The target is bacterial cytochrome c: MKLVNILTAAALTISVASAQDVMQKSMSIMEEGMTQIQKGFLNNNIELIKSGTKLVKDGNKLFSDKKIIAQYLPENKKHMVNVAENAAKRIELDVNVLELNIDEKAYINAANAYSDVLNACARCHSIVRSW

The starting binder is a nanobody, numbered sequentially along its chain like the target: QVQLVESGGGLVQPGGSLRLSCAASGFTISKSFLGWFRQDPGKEREFVAALFWELGDTAYADSVKGRFTISRDNAKNTLYLQMNNPKPEDTAVYYCARLLNPYFSPRYEQKIYWGQGTQVTVSS

Every structure and every effect on binding reported here was computed, not measured.

## Step 1: D57E

With D57E, predicted binding persisted unchanged relative to the running best, at this point the starting nanobody. Binder D57, in CDR2, had no stable contact with the target. Glutamate kept the negative charge and reached one methylene farther, but only grazed target K89. The substitution was not kept.

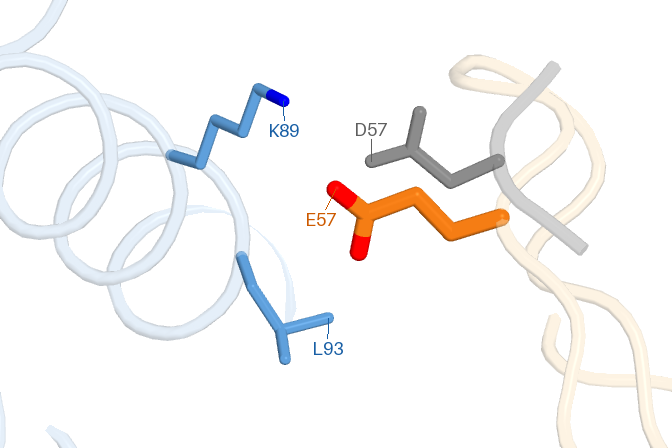
D57E beside target K89 and L93, with the old side chain in gray, the new one in orange and target residues in blue. The close-ups each come from a single predicted structure, whose polar contacts are dashed; only those that persist from model to model count as bonds in the text.

## Step 2: P102D

The P102D variant was predicted to interact far more weakly than the running best. Binder P102, in CDR3, had rested against L93 and V97, two nonpolar residues on a target helix. With aspartate, the complex could not be modelled reliably, so the new contacts were unknown. A carboxylate is costly to bury against hydrocarbon, and removing the proline ring may also have loosened the loop. Proline was retained.

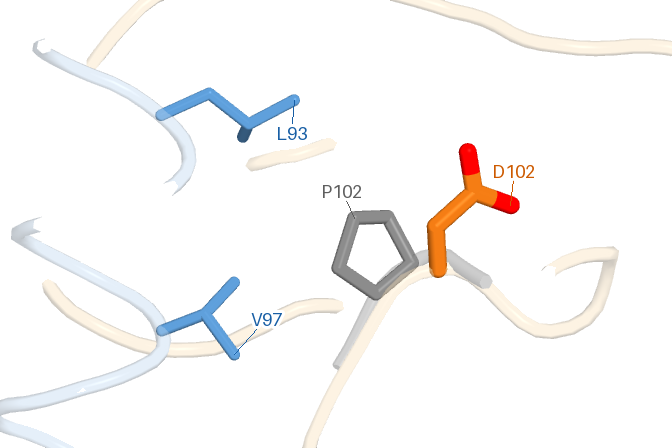
P102D beside target L93 and V97.

## Step 3: F52L+Y103H

For the binder carrying F52L+Y103H, predicted association was disfavored relative to the running best. In CDR2, F52 had lain against target N96, whereas leucine only brushed target L93. In CDR3, Y103 had covered target L93 and V97 and hydrogen-bonded to target D94, whereas histidine made no lasting contact. Both replacements were smaller and probably filled the interface less well, but their effects could not be separated. Neither was kept.

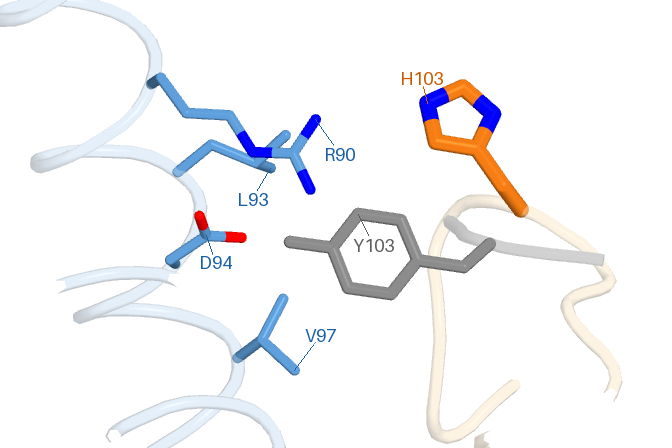
Y103H with target R90, L93, D94 and V97.

## Step 4: Y108F

Y108F gave poorer predicted binding. Binder Y108, in CDR3, had packed against target N109, N112 and A113, with hydrogen bonds to target D116 and to the backbone of N112 and A113. Phenylalanine lacks only the hydroxyl, which suggests that this group helped to anchor the ring. The variant's placement on the target was too uncertain to confirm which contacts were lost. Tyrosine stayed.

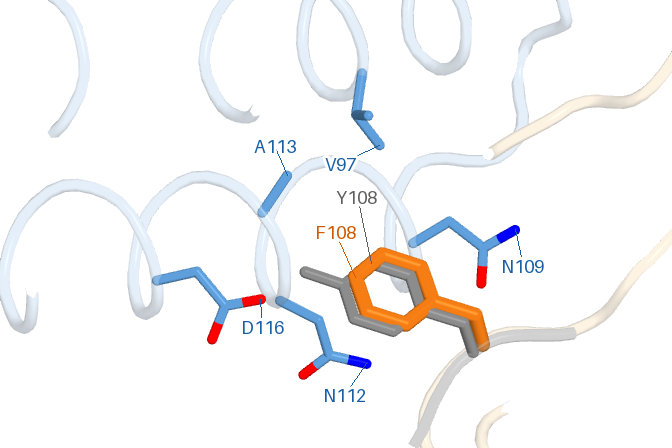
Y108F with target V97, N109, N112, A113 and D116.

## Step 5: E54Q

For predicted binding, E54Q was inconsequential. Binder E54, in CDR2, had only skimmed target N96. The uncharged glutamine settled against target E92, and binder W53 took over from F52 in contacting target N96. Meanwhile, binder L55 left target E92, and the salt bridge from binder K31 to target D103 disappeared. Gains and losses apparently cancelled, and the substitution was set aside.

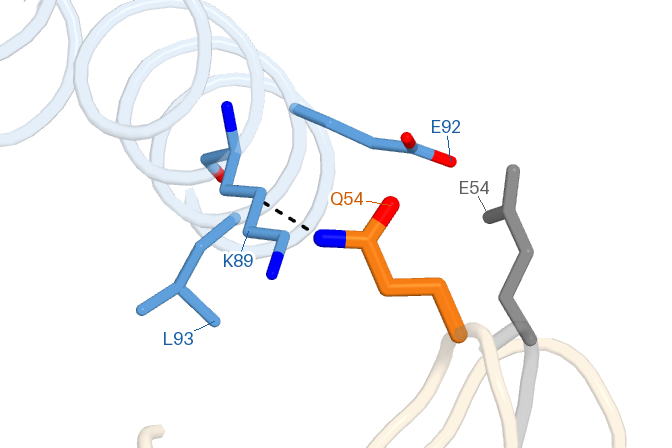
E54Q near target K89, E92 and L93, with the old binder superimposed on the new pose.

## Step 6: D57E+N101V

Under D57E+N101V, predicted affinity went up. Neither residue at binder position 57 made a steady contact. In CDR3, binder N101 had lain against target V97, whereas valine lightly touched target N101 and N109. Binder Y103 also lost its packing with target L93 and V97, so the contacts did not explain the gain.

Because D57E alone had been neutral, N101V was the likelier contributor, perhaps because a β-branched side chain restricts the loop's shape. It was not tested alone, however. Both substitutions entered the running best.

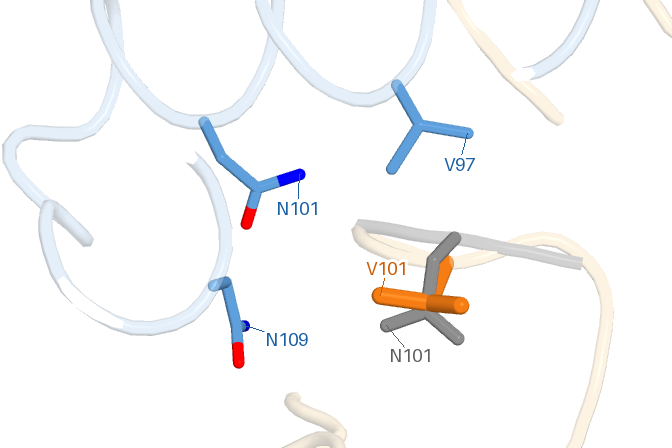
N101V in the binder, with target V97, N101 and N109.

## Step 7: P102N

With P102N, predicted binding deteriorated relative to the new running best. Proline had packed against target V97, but asparagine found no stable partner. Elsewhere, binder L55 gained contact with target L93, and binder F33 lost contact with target L100. Since a neutral amide also fared poorly, charge was probably not the whole difficulty with aspartate: both lack the proline's nonpolar surface and rigidity. P102N was discarded.

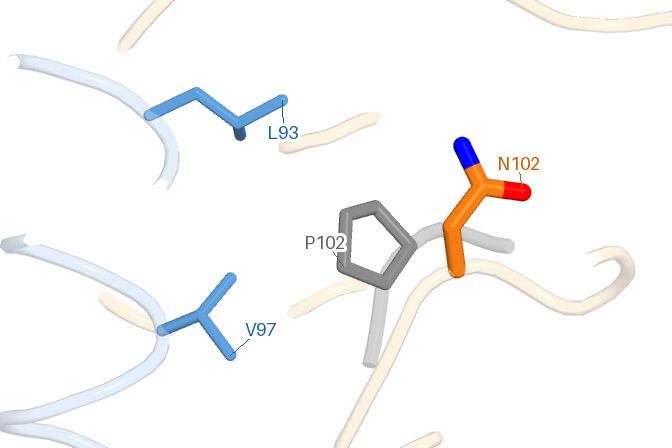
P102N next to target L93 and V97.

## Step 8: L100V+V101F

The modelled interaction of the L100V+V101F variant lost a great deal of strength against the running best. Binder L100, in CDR3, had packed against target L100 and E104 and made a backbone hydrogen bond to target N101. Binder V101 had been in slight contact with target N101 and N109. The variant gave no dependable bound structure. Shortening one side chain could have left a gap, and enlarging its neighbor could have crowded the loop, but neither effect was isolated. The pair was dropped.

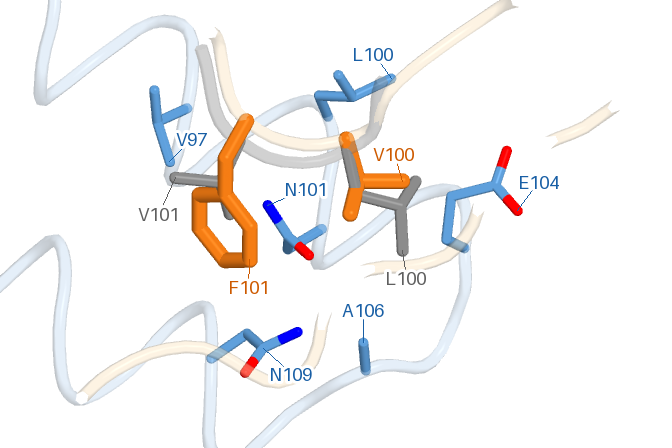
L100V+V101F in the binder, with target V97, L100, N101, E104, A106 and N109.

## Step 9: L55M

For the binder carrying L55M, predicted association was on par with the running best. Leucine at this CDR2 position had leaned on target E92, and the longer, more flexible methionine reached both E92 and L93. The site appeared to accept either nonpolar side chain, and the extra contact brought no evident advantage. Leucine remained.

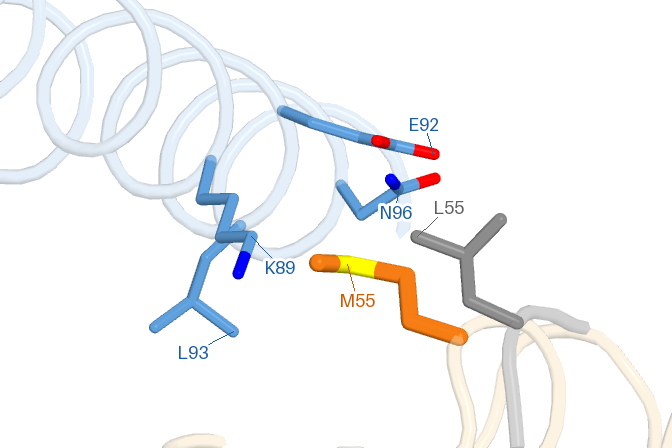
L55M with target K89, E92, L93 and N96.

## Step 10: P102A+Y108F

The prediction for P102A+Y108F was poorer binding. Alanine at binder position 102 only just reached target V97, where proline had packed. Binder F108 still lay against target N109, N112 and A113, but the tyrosine's hydrogen bonds to D116 and the target backbone were gone. This supported a role for the hydroxyl. Y108F had already been unfavorable alone in the starting binder, so the cost of P102A remained uncertain. Neither was carried forward.

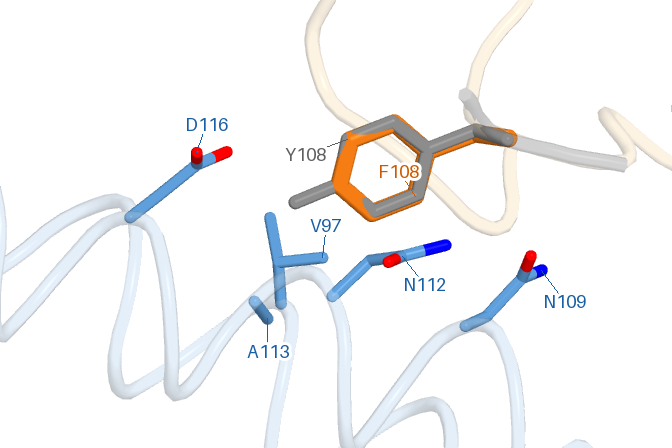
Y108F with target V97, N109, N112, A113 and D116.

## Step 11: K31G+P102Y

For binding to the target, K31G+P102Y was predicted to be harmful. In the running best, K31 of CDR1 formed a salt bridge with target E99; glycine gave this up for a faint contact with target N96. Tyrosine at binder position 102, despite its size, merely grazed target L93 in place of the proline's packing on V97. Binder F33 also lost target L93.

Target K89 gained packing from binder L55 and a salt bridge from binder E57, but these evidently did not compensate. The loss could not be assigned to either substitution, and both were rejected.

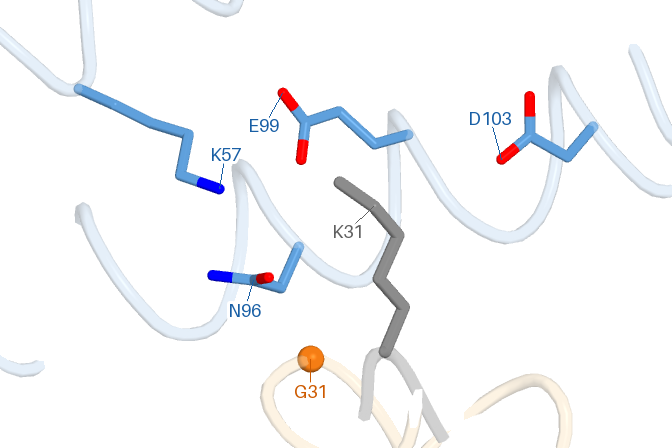
K31G with target K57, N96, E99 and D103.

## Step 12: L100A

Under L100A, computed affinity went down. Alanine preserved the backbone hydrogen bond to target N101 but lost the leucine's packing against target L100 and E104. The comparison separated the two roles of this binder residue: the main chain supplied the hydrogen bond, while the side chain supplied nonpolar bulk that a methyl group apparently could not replace. Leucine was retained.

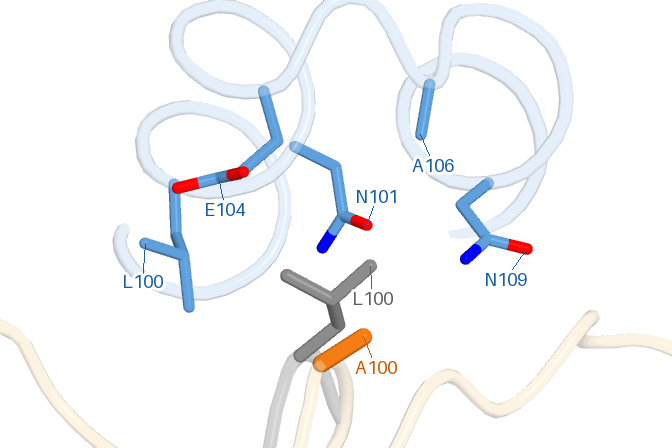
L100A in the binder, with target L100, N101, E104, A106 and N109.

## Step 13: E54G

With E54G, predicted binding improved over the running best. Glutamate had made only marginal contact with target N96, and glycine made marginal contact with target E92 and N96. Around it, CDR2 rearranged: binder W53 came to rest on target N96, while binder F52 left N96 and binder L55 left target E92.

E54Q had produced a similar exchange without benefit, so neither these contacts nor the removal of charge fully explained the gain. Glycine's small size and backbone freedom may have let the loop settle with less strain. E54G joined the running best.

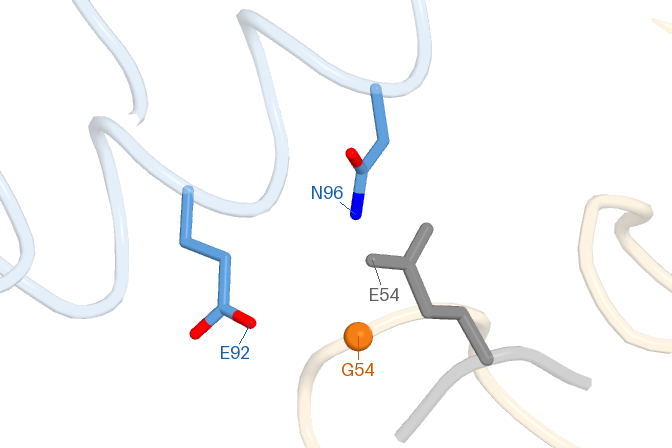
E54G near target E92 and N96, with the old binder superimposed on the new pose.

## Step 14: Y113W

The interaction made by the Y113W variant was predicted to gain strength over the running best. Binder Y113, at the end of CDR3, had hydrogen-bonded to target E104, whereas tryptophan packed against that residue. A glutamate offers methylene groups as well as a charge, and the broad indole may have covered them to greater advantage than the hydrogen bond had provided. Y113W was carried forward.

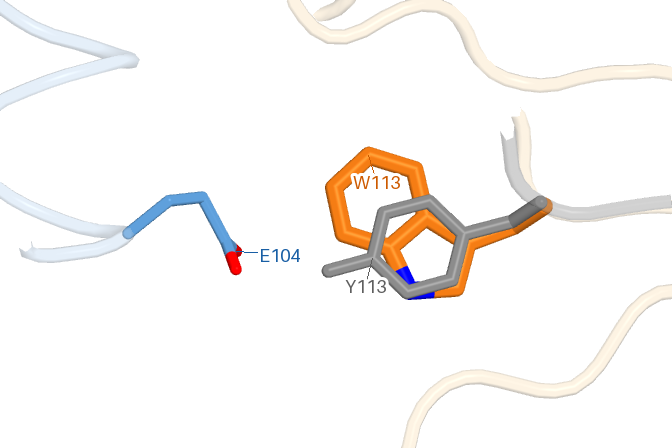
Y113W beside target E104.

## Step 15: P102V

For the binder carrying P102V, modelled association was less favorable than for the running best. Valine packed against target L93, whereas proline had packed against V97, and binder Y103 regained contact with both. The added contacts did not account for the decline. Because valine is nonpolar and close to proline in size, the result suggested that the ring's shape or its restraint of the backbone mattered, as every other variant here had also lacked these. Proline stayed.

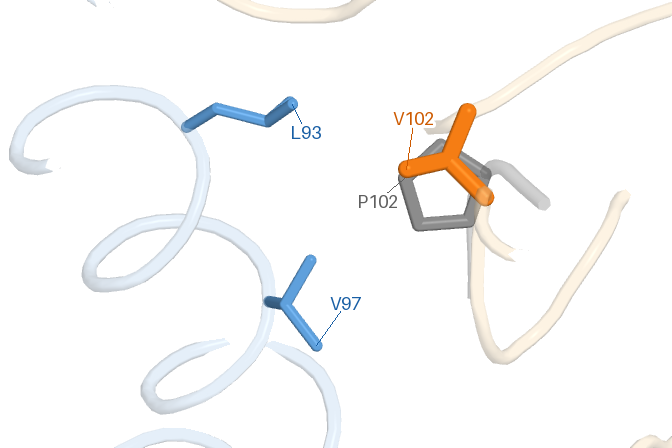
P102V beside target L93 and V97.

## Step 16: L100D

L100D gave much poorer predicted binding. Leucine in the running best packed against target N101 and E104. Aspartate kept the backbone hydrogen bond to target N101 and added a hydrogen bond to target N109, but lost the packing, as alanine had. It also brought a negative charge near target E104, and repulsion or the cost of shedding water could explain the larger penalty. The substitution was discarded.

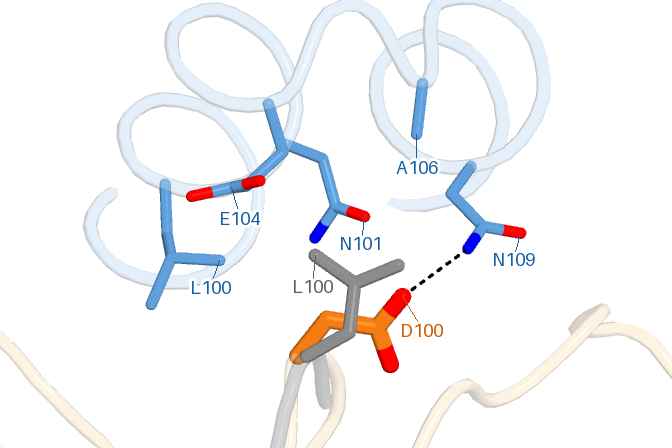
L100D in the binder, with target L100, N101, E104, A106 and N109.

## Step 17: Y108E

Y108E was predicted to be very harmful to binding. Of the tyrosine's contacts, glutamate kept only the packing against target N109, losing that with N112 and A113 and all the hydrogen bonds. Binder R107 gained packing against target N112, evidently too little to compensate. Phenylalanine had removed only the hydroxyl; glutamate also removed the ring and introduced a charge likely to be repelled by target D116. Tyrosine was retained.

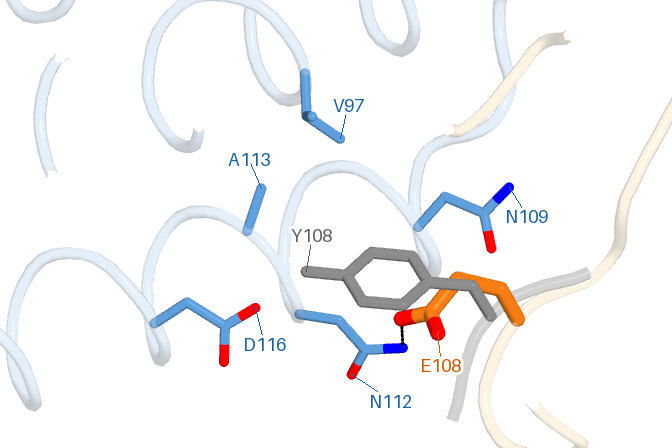
Y108E with target V97, N109, N112, A113 and D116.

## The final design

The best design overall carried E54G+D57E+N101V+Y113W. It was predicted to bind far better than the starting nanobody, with a confidently modelled interface.

Its sequence was: QVQLVESGGGLVQPGGSLRLSCAASGFTISKSFLGWFRQDPGKEREFVAALFWGLGETAYADSVKGRFTISRDNAKNTLYLQMNNPKPEDTAVYYCARLLVPYFSPRYEQKIWWGQGTQVTVSS

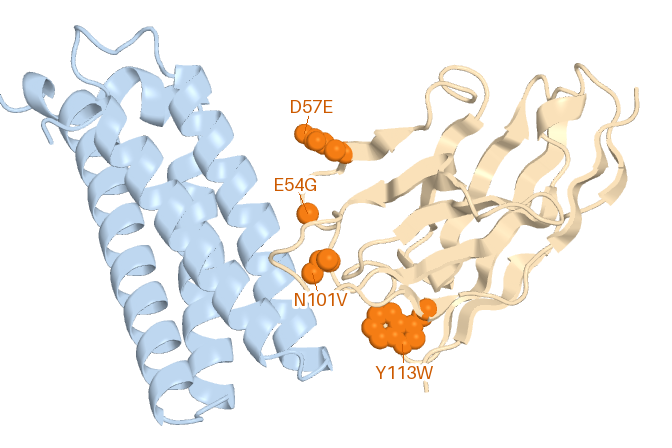
The whole final complex, with the target in pale blue, the binder in pale orange and the side chains that differ from the start as orange spheres.

## What the target wants from a binder

The predictions favored nonpolar cover for the helical surface formed by target L93, N96, V97 and L100. Binder F33 contacted all four, P102 rested on V97, and L55 lay against target K89 and L93. Binder W53 packed against target N96, E99 and L100, with a backbone hydrogen bond to N96. Proline was preferred at position 102 in every comparison, whereas position 55 accepted leucine or methionine. Glycine was favored at 54, and valine at 101 when paired with E57, although neither made much contact itself.

Around target E104, the predictions favored bulky side chains at binder L100 and W113, with L100 also hydrogen-bonding through its backbone to target N101. Near target N109, N112, A113 and D116, they favored tyrosine at binder position 108, which supplied both a ring and a hydroxyl. Binder R98 and R107 formed salt bridges with target E104 and D116, respectively, and the backbones of binder R107 and E109 bonded to target N112 and N109. Like F33 and W53, these three residues were never varied, so their importance was inferred from contacts alone.

The predictions most strongly disfavored acidic side chains at binder positions 100, 102 and 108, along with the L100V+V101F pair. They also argued against trimming binder L100, replacing P102 even with another nonpolar residue, and removing the hydroxyl of Y108.